The starting design is a 90-residue minibinder that lays its third and fourth helices against a helical face of its target, the sigma 54 modulation protein / S30EA ribosomal protein from Rhodobacterales.

Target sequence: MQIQVNTDNFIHGDERVIEVAKAAVLNDLGHMDERLTRIEVHLKDQNAEKHGPDHILCTIEARPRGMDPMSAHHGAADIQAALKGSAKKLRTRLSSVFEKASAHR

Starting design: SLSPVERFLLEAIRRARRMAEETGEERYRMQEEFLRRTLEAARRGEFDEAIKYVLEYAKVSDDDEDTEDLFTVIFALLAERAEAERRRNQ

Co-folded model of the target and the binder:
Amino acid sequence: MQIQVNTDNFIHGDERVIEVAKAAVLNDLGHMDERLTRIEVHLKDQNAEKHGPDHILCTIEARPRGMDPMSAHHGAADIQAALKGSAKKLRTRLSSVFEKASAHR
Amino acid sequence: SLSPVERFLLEAIRRARRMAEETGEERYRMQEEFLRRTLEAARRGEFDEAIKYVLEYAKVSDDDEDTEDLFTVIFALLAERAEAERRRNQ
Repeated sequence: MQIQVNTDNFIHGDERVIEVAKAAVLNDLGHMDERLTRIEVHLKDQNAEKHGPDHILCTIEARPRGMDPMSAHHGAADIQAALKGSAKKLRTRLSSVFEKASAHR
Repeated sequence: SLSPVERFLLEAIRRARRMAEETGEERYRMQEEFLRRTLEAARRGEFDEAIKYVLEYAKVSDDDEDTEDLFTVIFALLAERAEAERRRNQ
């Protein structure tokens, strides 16, 4: 699968953020590699718009082969927690969808 | 005289070995192997190679303790790479 990482103007998208995002995606979704073509990770700092402790929003979109794209999101106080929460939610959704496809047979 | 990244890697290696012994599952043996390759690369200062191996470790890691070890190690590796690049640029 291909992993693309995008950040907004308020998050410095350096090599560290990119590699941490790849690690989070591979940790939760790497075992589905043959069933996924593309992963897009979006990180944004909501601090200018929201005054809360969970100002980092991560959205991950997956593109399964032969299926509509699916996504999940998670807000947290730091980038690692936002990434982990979003990737874990997406793993749960994809696992459910893949189980239903198999059970159809 | 062990660096922080070496200490984190050795601890993760010991846990992966223990889990392999307790469960017999191949994924824990794979975890140990990738972490050992990560450690060997880090000791040579080959941090790009070390990061490649820790990403392979990520693919075979799926419990909460593995996930914590993964992020502890990758942050430490990234810090070491950045420091080594700064030293080369001086």

The binder's Leu55, Leu70 and Phe71 cover a largely nonpolar patch that includes target Val20, Ala23, Ala24 and Leu26. Target Asn27 lies toward one end, and the charged Glu15, Arg16 and Glu19 toward the other. All structures and binding outcomes here come from computation, not experiment. Each step mutates the binder and is compared with the best design so far.

## Step 1

Consider Ala58Gln/Ile74Phe/Leu78Trp. The Ala58 backbone hydrogen-bonds to target Asn27, Ile74 touches target Glu19, and Leu78 rests against target Arg16 and Glu19. Does this raise, lower or preserve predicted binding?

It lowers it sharply, leaving no reliable pose. All three side chains grow, so crowding is plausible, but none can be singled out.

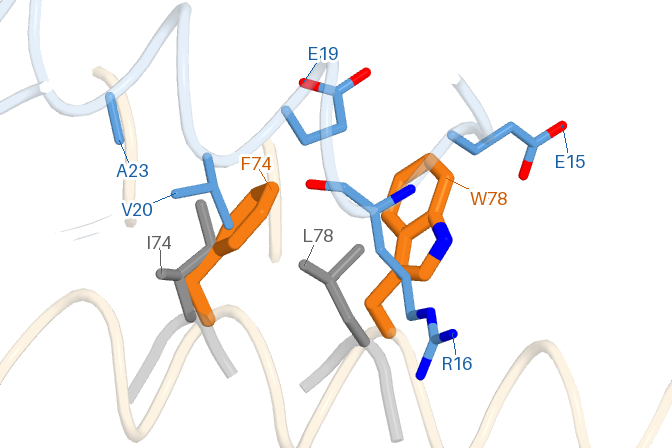
Leu78Trp and Ile74Phe overlaid on the earlier pose near target Arg16, Glu19 and Val20, with old side chains gray, new ones orange and target residues blue. In every panel, a dashed line is a polar contact in that particular model; the discussion ignores those that don't recur across predictions.

## Step 2

Thr67 hydrogen-bonds to target Asn27 and touches target Lys84, while Leu78 meets target Arg16 and Glu19. Is Thr67Ala/Leu78Gln a help, a hindrance or neither for predicted binding?

A large hindrance, and the binder's placement becomes uncertain. Losing the threonine hydroxyl, the leucine's nonpolar surface, or both could be responsible.

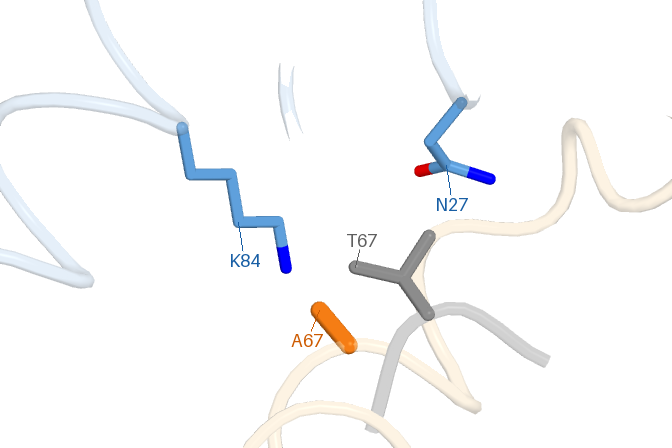
Thr67Ala overlaid on the earlier pose, beside target Asn27 and Lys84.

## Step 3

Ile74 lies against target Glu19. Does Ile74Asn improve or worsen predicted binding?

It worsens it greatly, and no dependable complex emerges. This lone mutation suggests that position 74 needs a nonpolar side chain: even a charged neighbour such as glutamate has carbons to pack against.

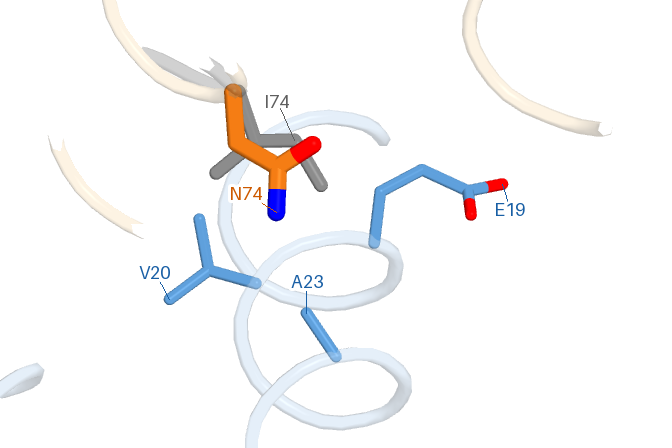
Ile74Asn overlaid on the earlier pose, near target Glu19, Val20 and Ala23.

## Step 4

Would Ile74Leu, at that same contact with target Glu19, help or hurt the modelled interaction?

It helps, and is carried forward. Leu74 keeps the contact and also reaches target Val20, while binder Phe71 trades target Val20 for Ala23. Binder Glu85 is also no longer close to the like-charged target Glu15. Leucine branches farther from the backbone than isoleucine, which may suit both the helix and this surface.

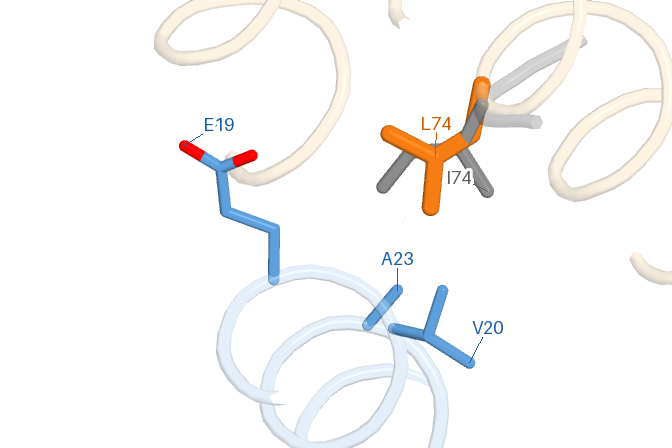
Ile74Leu beside target Glu19, Val20 and Ala23.

## Step 5

The Ser61 backbone hydrogen-bonds to target Asn27, Leu70 covers target Ala23 and Asn27, and Arg81 forms a salt bridge with target Glu15. Does predicted binding rise after Ser61Leu/Leu70Tyr/Arg81His?

No, it falls steeply, without a trustworthy pose. Tyrosine may be too bulky where the helices meet, though the other mutations could contribute.

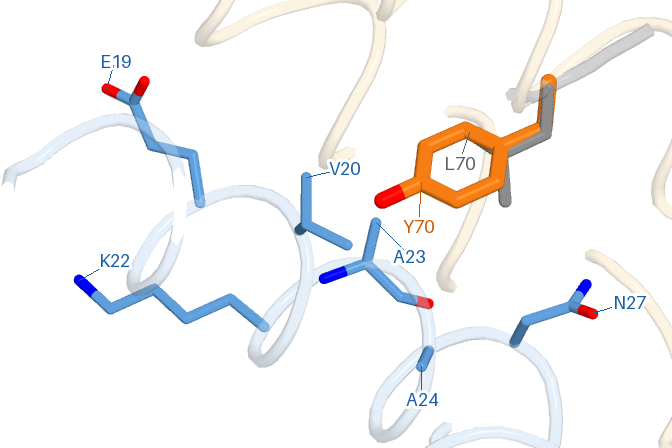
Leu70Tyr overlaid on the earlier pose, near target Ala23, Ala24 and Asn27.

## Step 6

Consider Ser61Ala/Asp63Thr, in the loop between helices 3 and 4. Ser61 bonds to target Asn27 through its backbone, and Asp63 has no lasting target contact. Is predicted binding raised, lowered or preserved?

It is raised, and both mutations are kept. Ala61 only grazes target Asn27 in this model, and Thr63 finds no steady partner, so the contacts do not explain the gain.

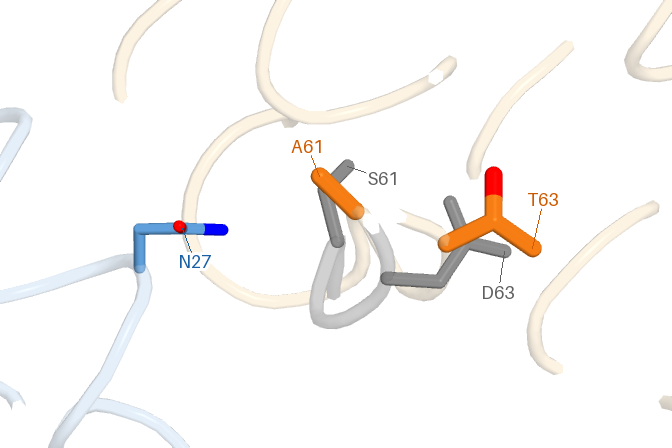
Ser61Ala and Asp63Thr with target Asn27.

## Step 7

Leu55 sits against target Lys22, Ala23 and Leu26, and Lys59 also touches that leucine. What is your verdict on Leu55His/Lys59Met for predicted binding: help, hindrance or neither?

A large hindrance. Both positions keep their partners, His55 adds a hydrogen bond to target Glu19, and Met59 reaches target Gly30, but binder Ile51 loses its contact with Glu19. Partly burying a polar histidine may cost more than its new bond repays.

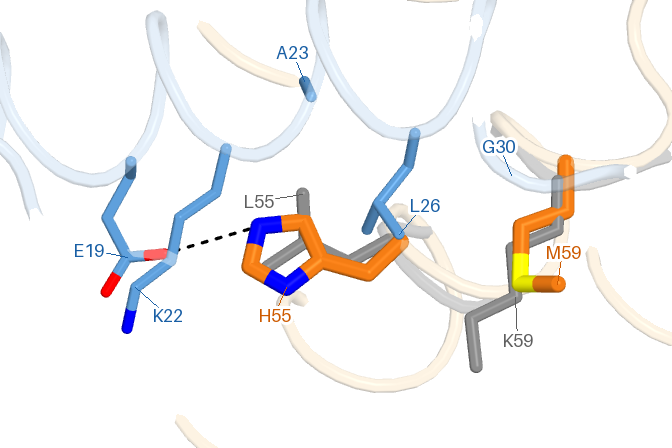
Leu55His and Lys59Met with target Glu19, Lys22, Leu26 and Gly30.

## Step 8

Leu55Arg changes only the leucine covering target Lys22, Ala23 and Leu26. Does it improve or worsen predicted binding?

It worsens it severely, and the binder cannot be placed reliably. A long, positive side chain probably fits poorly on a nonpolar patch beside a lysine.

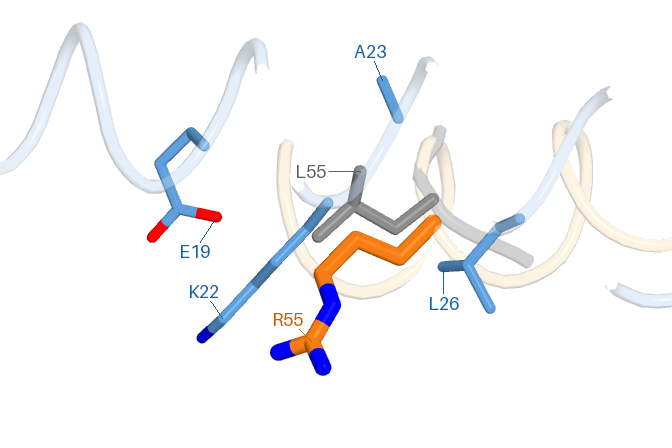
Leu55Arg overlaid on the earlier pose, near target Lys22, Ala23 and Leu26.

## Step 9

In the best design so far, Leu55 touches target Lys22, Ala23 and Leu26; Phe71 touches target Val20, Ala23, Ala24 and Gln80; and Leu74 touches target Val20. Would Leu55Phe/Phe71Trp/Leu74Val help or hurt predicted binding?

It hurts badly, with no convincing pose. All three residues remain hydrophobic, which suggests that size and shape matter too, although their separate effects are unknown.

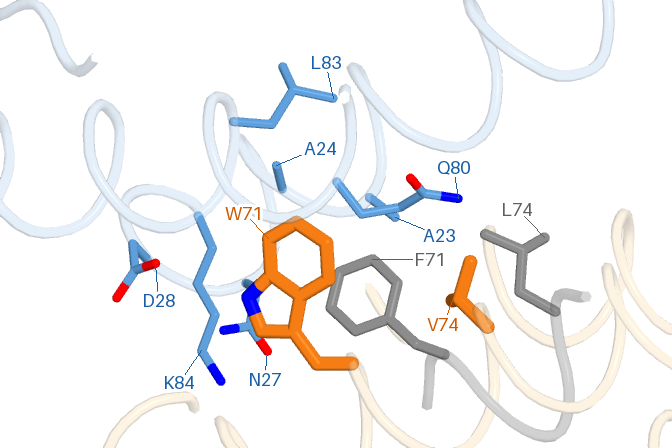
Phe71Trp and Leu74Val with target Ala23, Ala24, Asn27 and Gln80.

## Step 10

Thr67 hydrogen-bonds to target Asn27, whereas Ala82 has no regular target partner. Does Thr67Tyr/Ala82Gly make predicted binding rise?

No, it drops a long way, and the pose is uncertain. Tyrosine probably cannot put its hydroxyl where threonine does, and glycine may loosen helix 4.

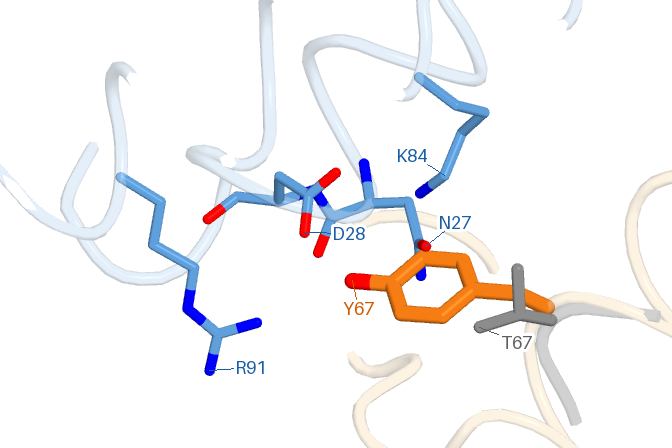
Thr67Tyr overlaid on the earlier pose, near target Asn27, Asp28 and Lys84.

## Step 11

Consider Ile51Val/Lys59Arg/Ala82Ile. Ile51 touches target Glu19, Lys59 touches target Leu26, and Ala82 makes no steady contact. Does this raise, lower or preserve predicted binding?

It roughly preserves it, and the mutations are not kept. Val51 and Arg59 retain the old contacts, Arg59 adds a salt bridge to target Asp33, and Ile82 meets target Arg16. These additions may be too exposed to count for much, or the smaller valine may offset them.

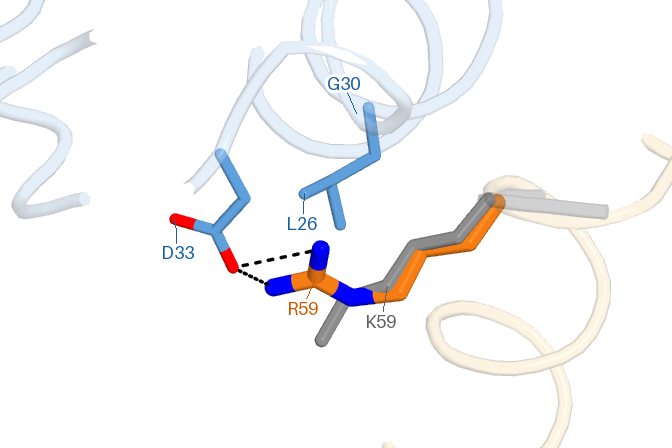
Lys59Arg with target Leu26, Gly30 and Asp33.

## Step 12

Lys59 leans on target Leu26, and Phe71 spans target Val20, Ala23, Ala24 and Gln80. Is Lys59Ile/Phe71Ile expected to be a help, a hindrance or neither for binding?

A major hindrance, leaving no credible pose. Isoleucine probably cannot cover the same ground as the flat ring, though position 59 may share the blame.

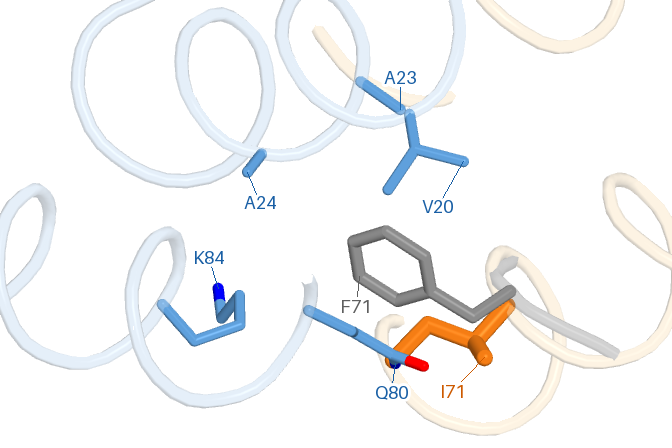
Phe71Ile overlaid on the earlier pose, near target Val20, Ala24 and Gln80.

## Step 13

Phe75 rests on target Val20 and Gln80, while binder Thr38 and Glu46 make no lasting target contact. Can you tell whether Thr38Ser/Glu46Asp/Phe75Glu improves or worsens predicted binding?

It improves it, and all three are carried forward. Glu75 forms a salt bridge with target Arg16, although binder Glu85 again approaches target Glu15. Ser38 and Asp46 gain no contacts, so the bridge is the likeliest explanation, but it is not tested alone.

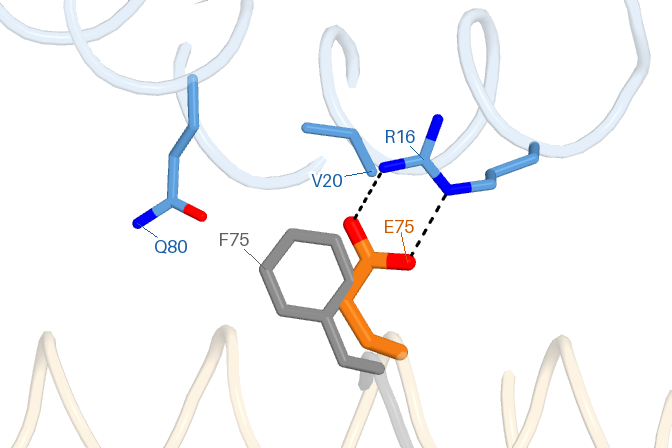
Phe75Glu with target Arg16, Val20 and Gln80.

## Step 14

Arg81 makes a salt bridge with target Glu15. Would Arg81Glu help or hurt the modelled interaction?

Neither, really, and Arg81 stays. Binder Glu81 and Asp48 now sit near the like-charged target Glu15, while binder Leu78 gains packing against that residue and Glu75 against target Arg16. The packing may compensate, or water may screen the charges at this edge.

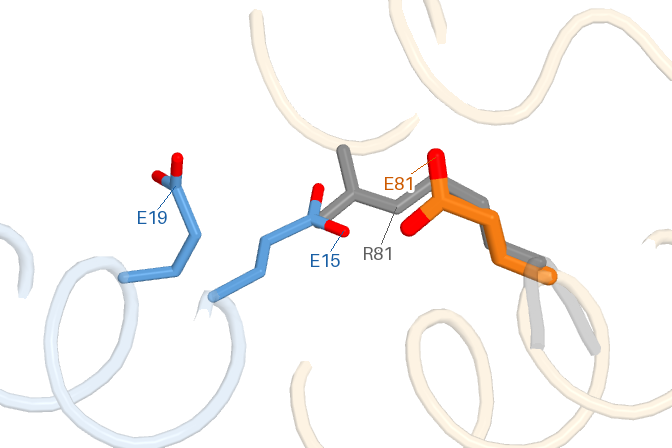
Arg81Glu beside target Glu15 and Glu19.

## Step 15

Lys59 contacts target Leu26, and Leu78 lies across target Arg16 and Glu19. Does predicted binding rise after Lys59Asn/Leu78Glu?

No, it falls heavily, with no settled pose. Glu78 could be repelled by target Glu19, and the shorter Asn59 may offer too little nonpolar surface.

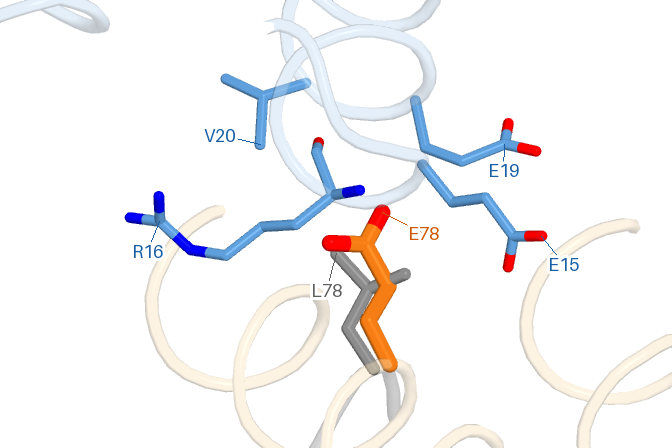
Leu78Glu overlaid on the earlier pose, near target Glu15, Arg16 and Glu19.

## Step 16

Consider Phe71Thr/Leu78Trp. Phe71 covers target Val20, Ala23, Ala24 and Gln80, and Leu78 meets target Arg16 and Glu19. Is predicted binding raised, lowered or preserved?

It is lowered greatly. Thr71 merely brushes target Gln80, although Trp78 touches target Arg16 and Val20 and hydrogen-bonds to Glu19. Binder Leu55, Leu70 and Leu74 lose contact with target Leu26, Asn27 and Glu19, respectively. Removing central bulk while adding it farther along probably seats the helices less well.

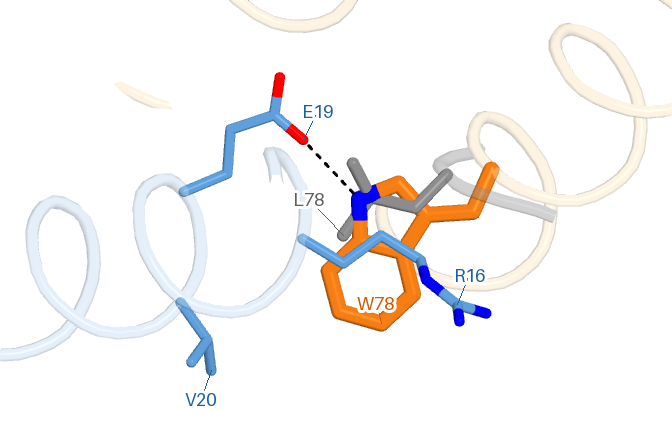
Leu78Trp with target Arg16, Glu19 and Val20.

## Step 17

The Ala58 backbone bonds to target Asn27, Leu70 touches target Ala23 and Asn27, and Glu85 lies near target Glu15. How would you judge Ala58Gly/Leu70Asp/Glu85Asp for predicted binding: help, hindrance or neither?

A severe hindrance, and no reliable complex forms in the model. Aspartate at position 70 would likely bury a charge, and glycine may weaken helix 3.

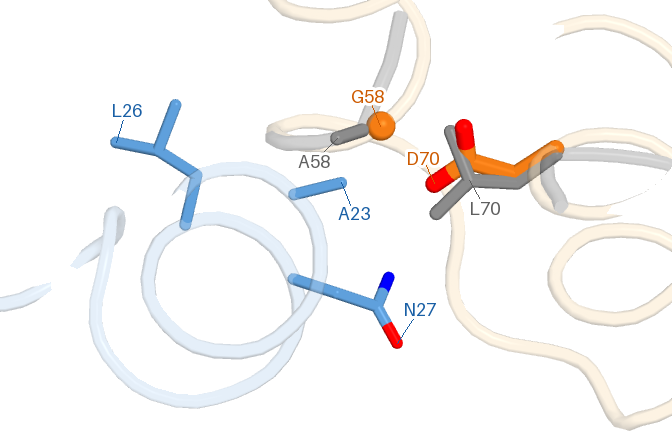
Leu70Asp and Ala58Gly overlaid on the earlier pose, near target Ala23, Leu26 and Asn27.

## Step 18

Glu75 pairs with target Arg16, while binder Arg7 and Ala79 have no steady target partners. Does Arg7Glu/Glu75Tyr/Ala79Arg improve or worsen predicted binding?

It worsens it greatly. The binder shifts, and none of the new residues holds a target contact. Binder Leu74 leaves target Glu19, and Glu85 moves away from target Glu15. Losing the salt bridge may contribute, but the other charge changes cannot be excluded.

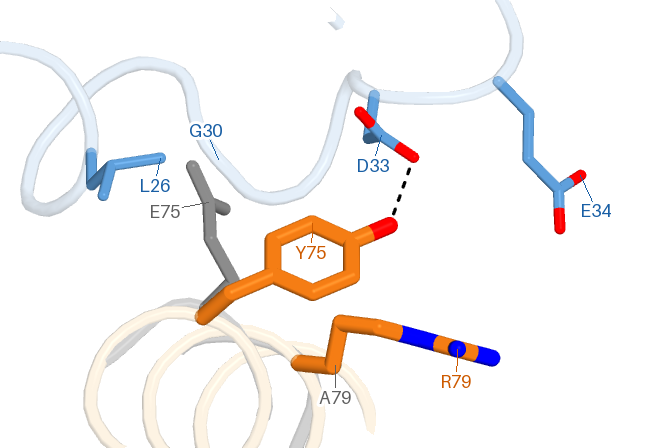
Glu75Tyr and Ala79Arg, with the old binder overlaid on the new pose and target Leu26, Gly30, Asp33 and Glu34 drawn.

## Step 19

Lys59 rests on target Leu26, and Leu78 on target Arg16 and Glu19. Would Lys59Val/Leu78Glu help or hurt predicted binding?

It hurts severely, leaving the pose unresolved. Glu78 is shared with step 15, which points toward lost packing or repulsion there, but both variants also replace Lys59.

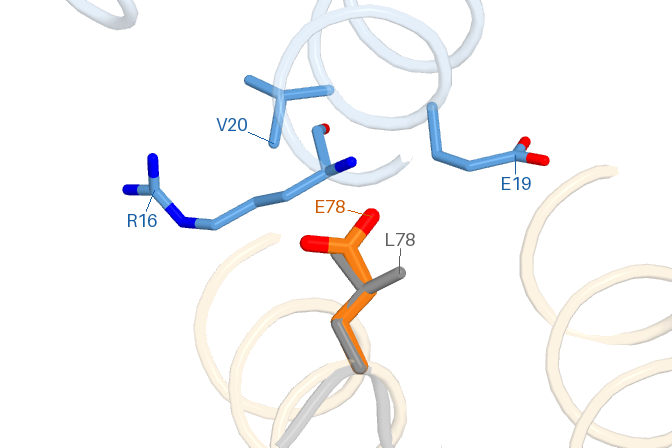
Leu78Glu overlaid on the earlier pose, near target Arg16, Glu19 and Val20.

## What the target wants

The best design overall comes from step 13. It carries Thr38Ser/Glu46Asp/Ser61Ala/Asp63Thr/Ile74Leu/Phe75Glu, has a confidently modelled interface, and is predicted to bind far better than the start.

Final design: SLSPVERFLLEAIRRARRMAEETGEERYRMQEEFLRRSLEAARRGDFDEAIKYVLEYAKVADTDEDTEDLFTVLEALLAERAEAERRRNQ

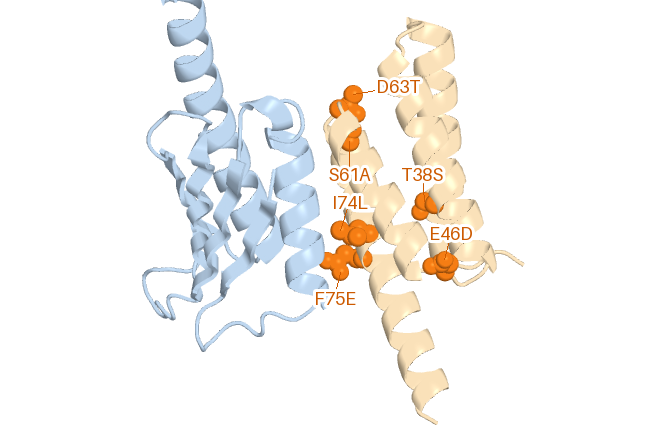
The final complex, with the target pale blue, the binder pale orange and side chains that differ from the start as orange spheres.

The predictions favor a closely fitted nonpolar centre: binder leucines at 55, 70 and 74 and phenylalanine at 71, covering target Val20, Ala23, Ala24 and Leu26. Single mutations support the choices at 55 and 74, while the evidence for 70 and 71 comes from combinations.

Around that centre, the favored design hydrogen-bonds to target Asn27 through Thr67 and the backbones of Ala58 and, in the final model, Ala61. It lays Leu78 across target Arg16 and Glu19, and offers Glu75 to that arginine. The charge at binder position 81 appears to matter little.

The predictions argue against polar or charged residues in the centre or at position 78, and against combinations that substantially resize those side chains. An added hydrogen bond or salt bridge does not guarantee a predicted gain, so the central packing is the first thing to preserve.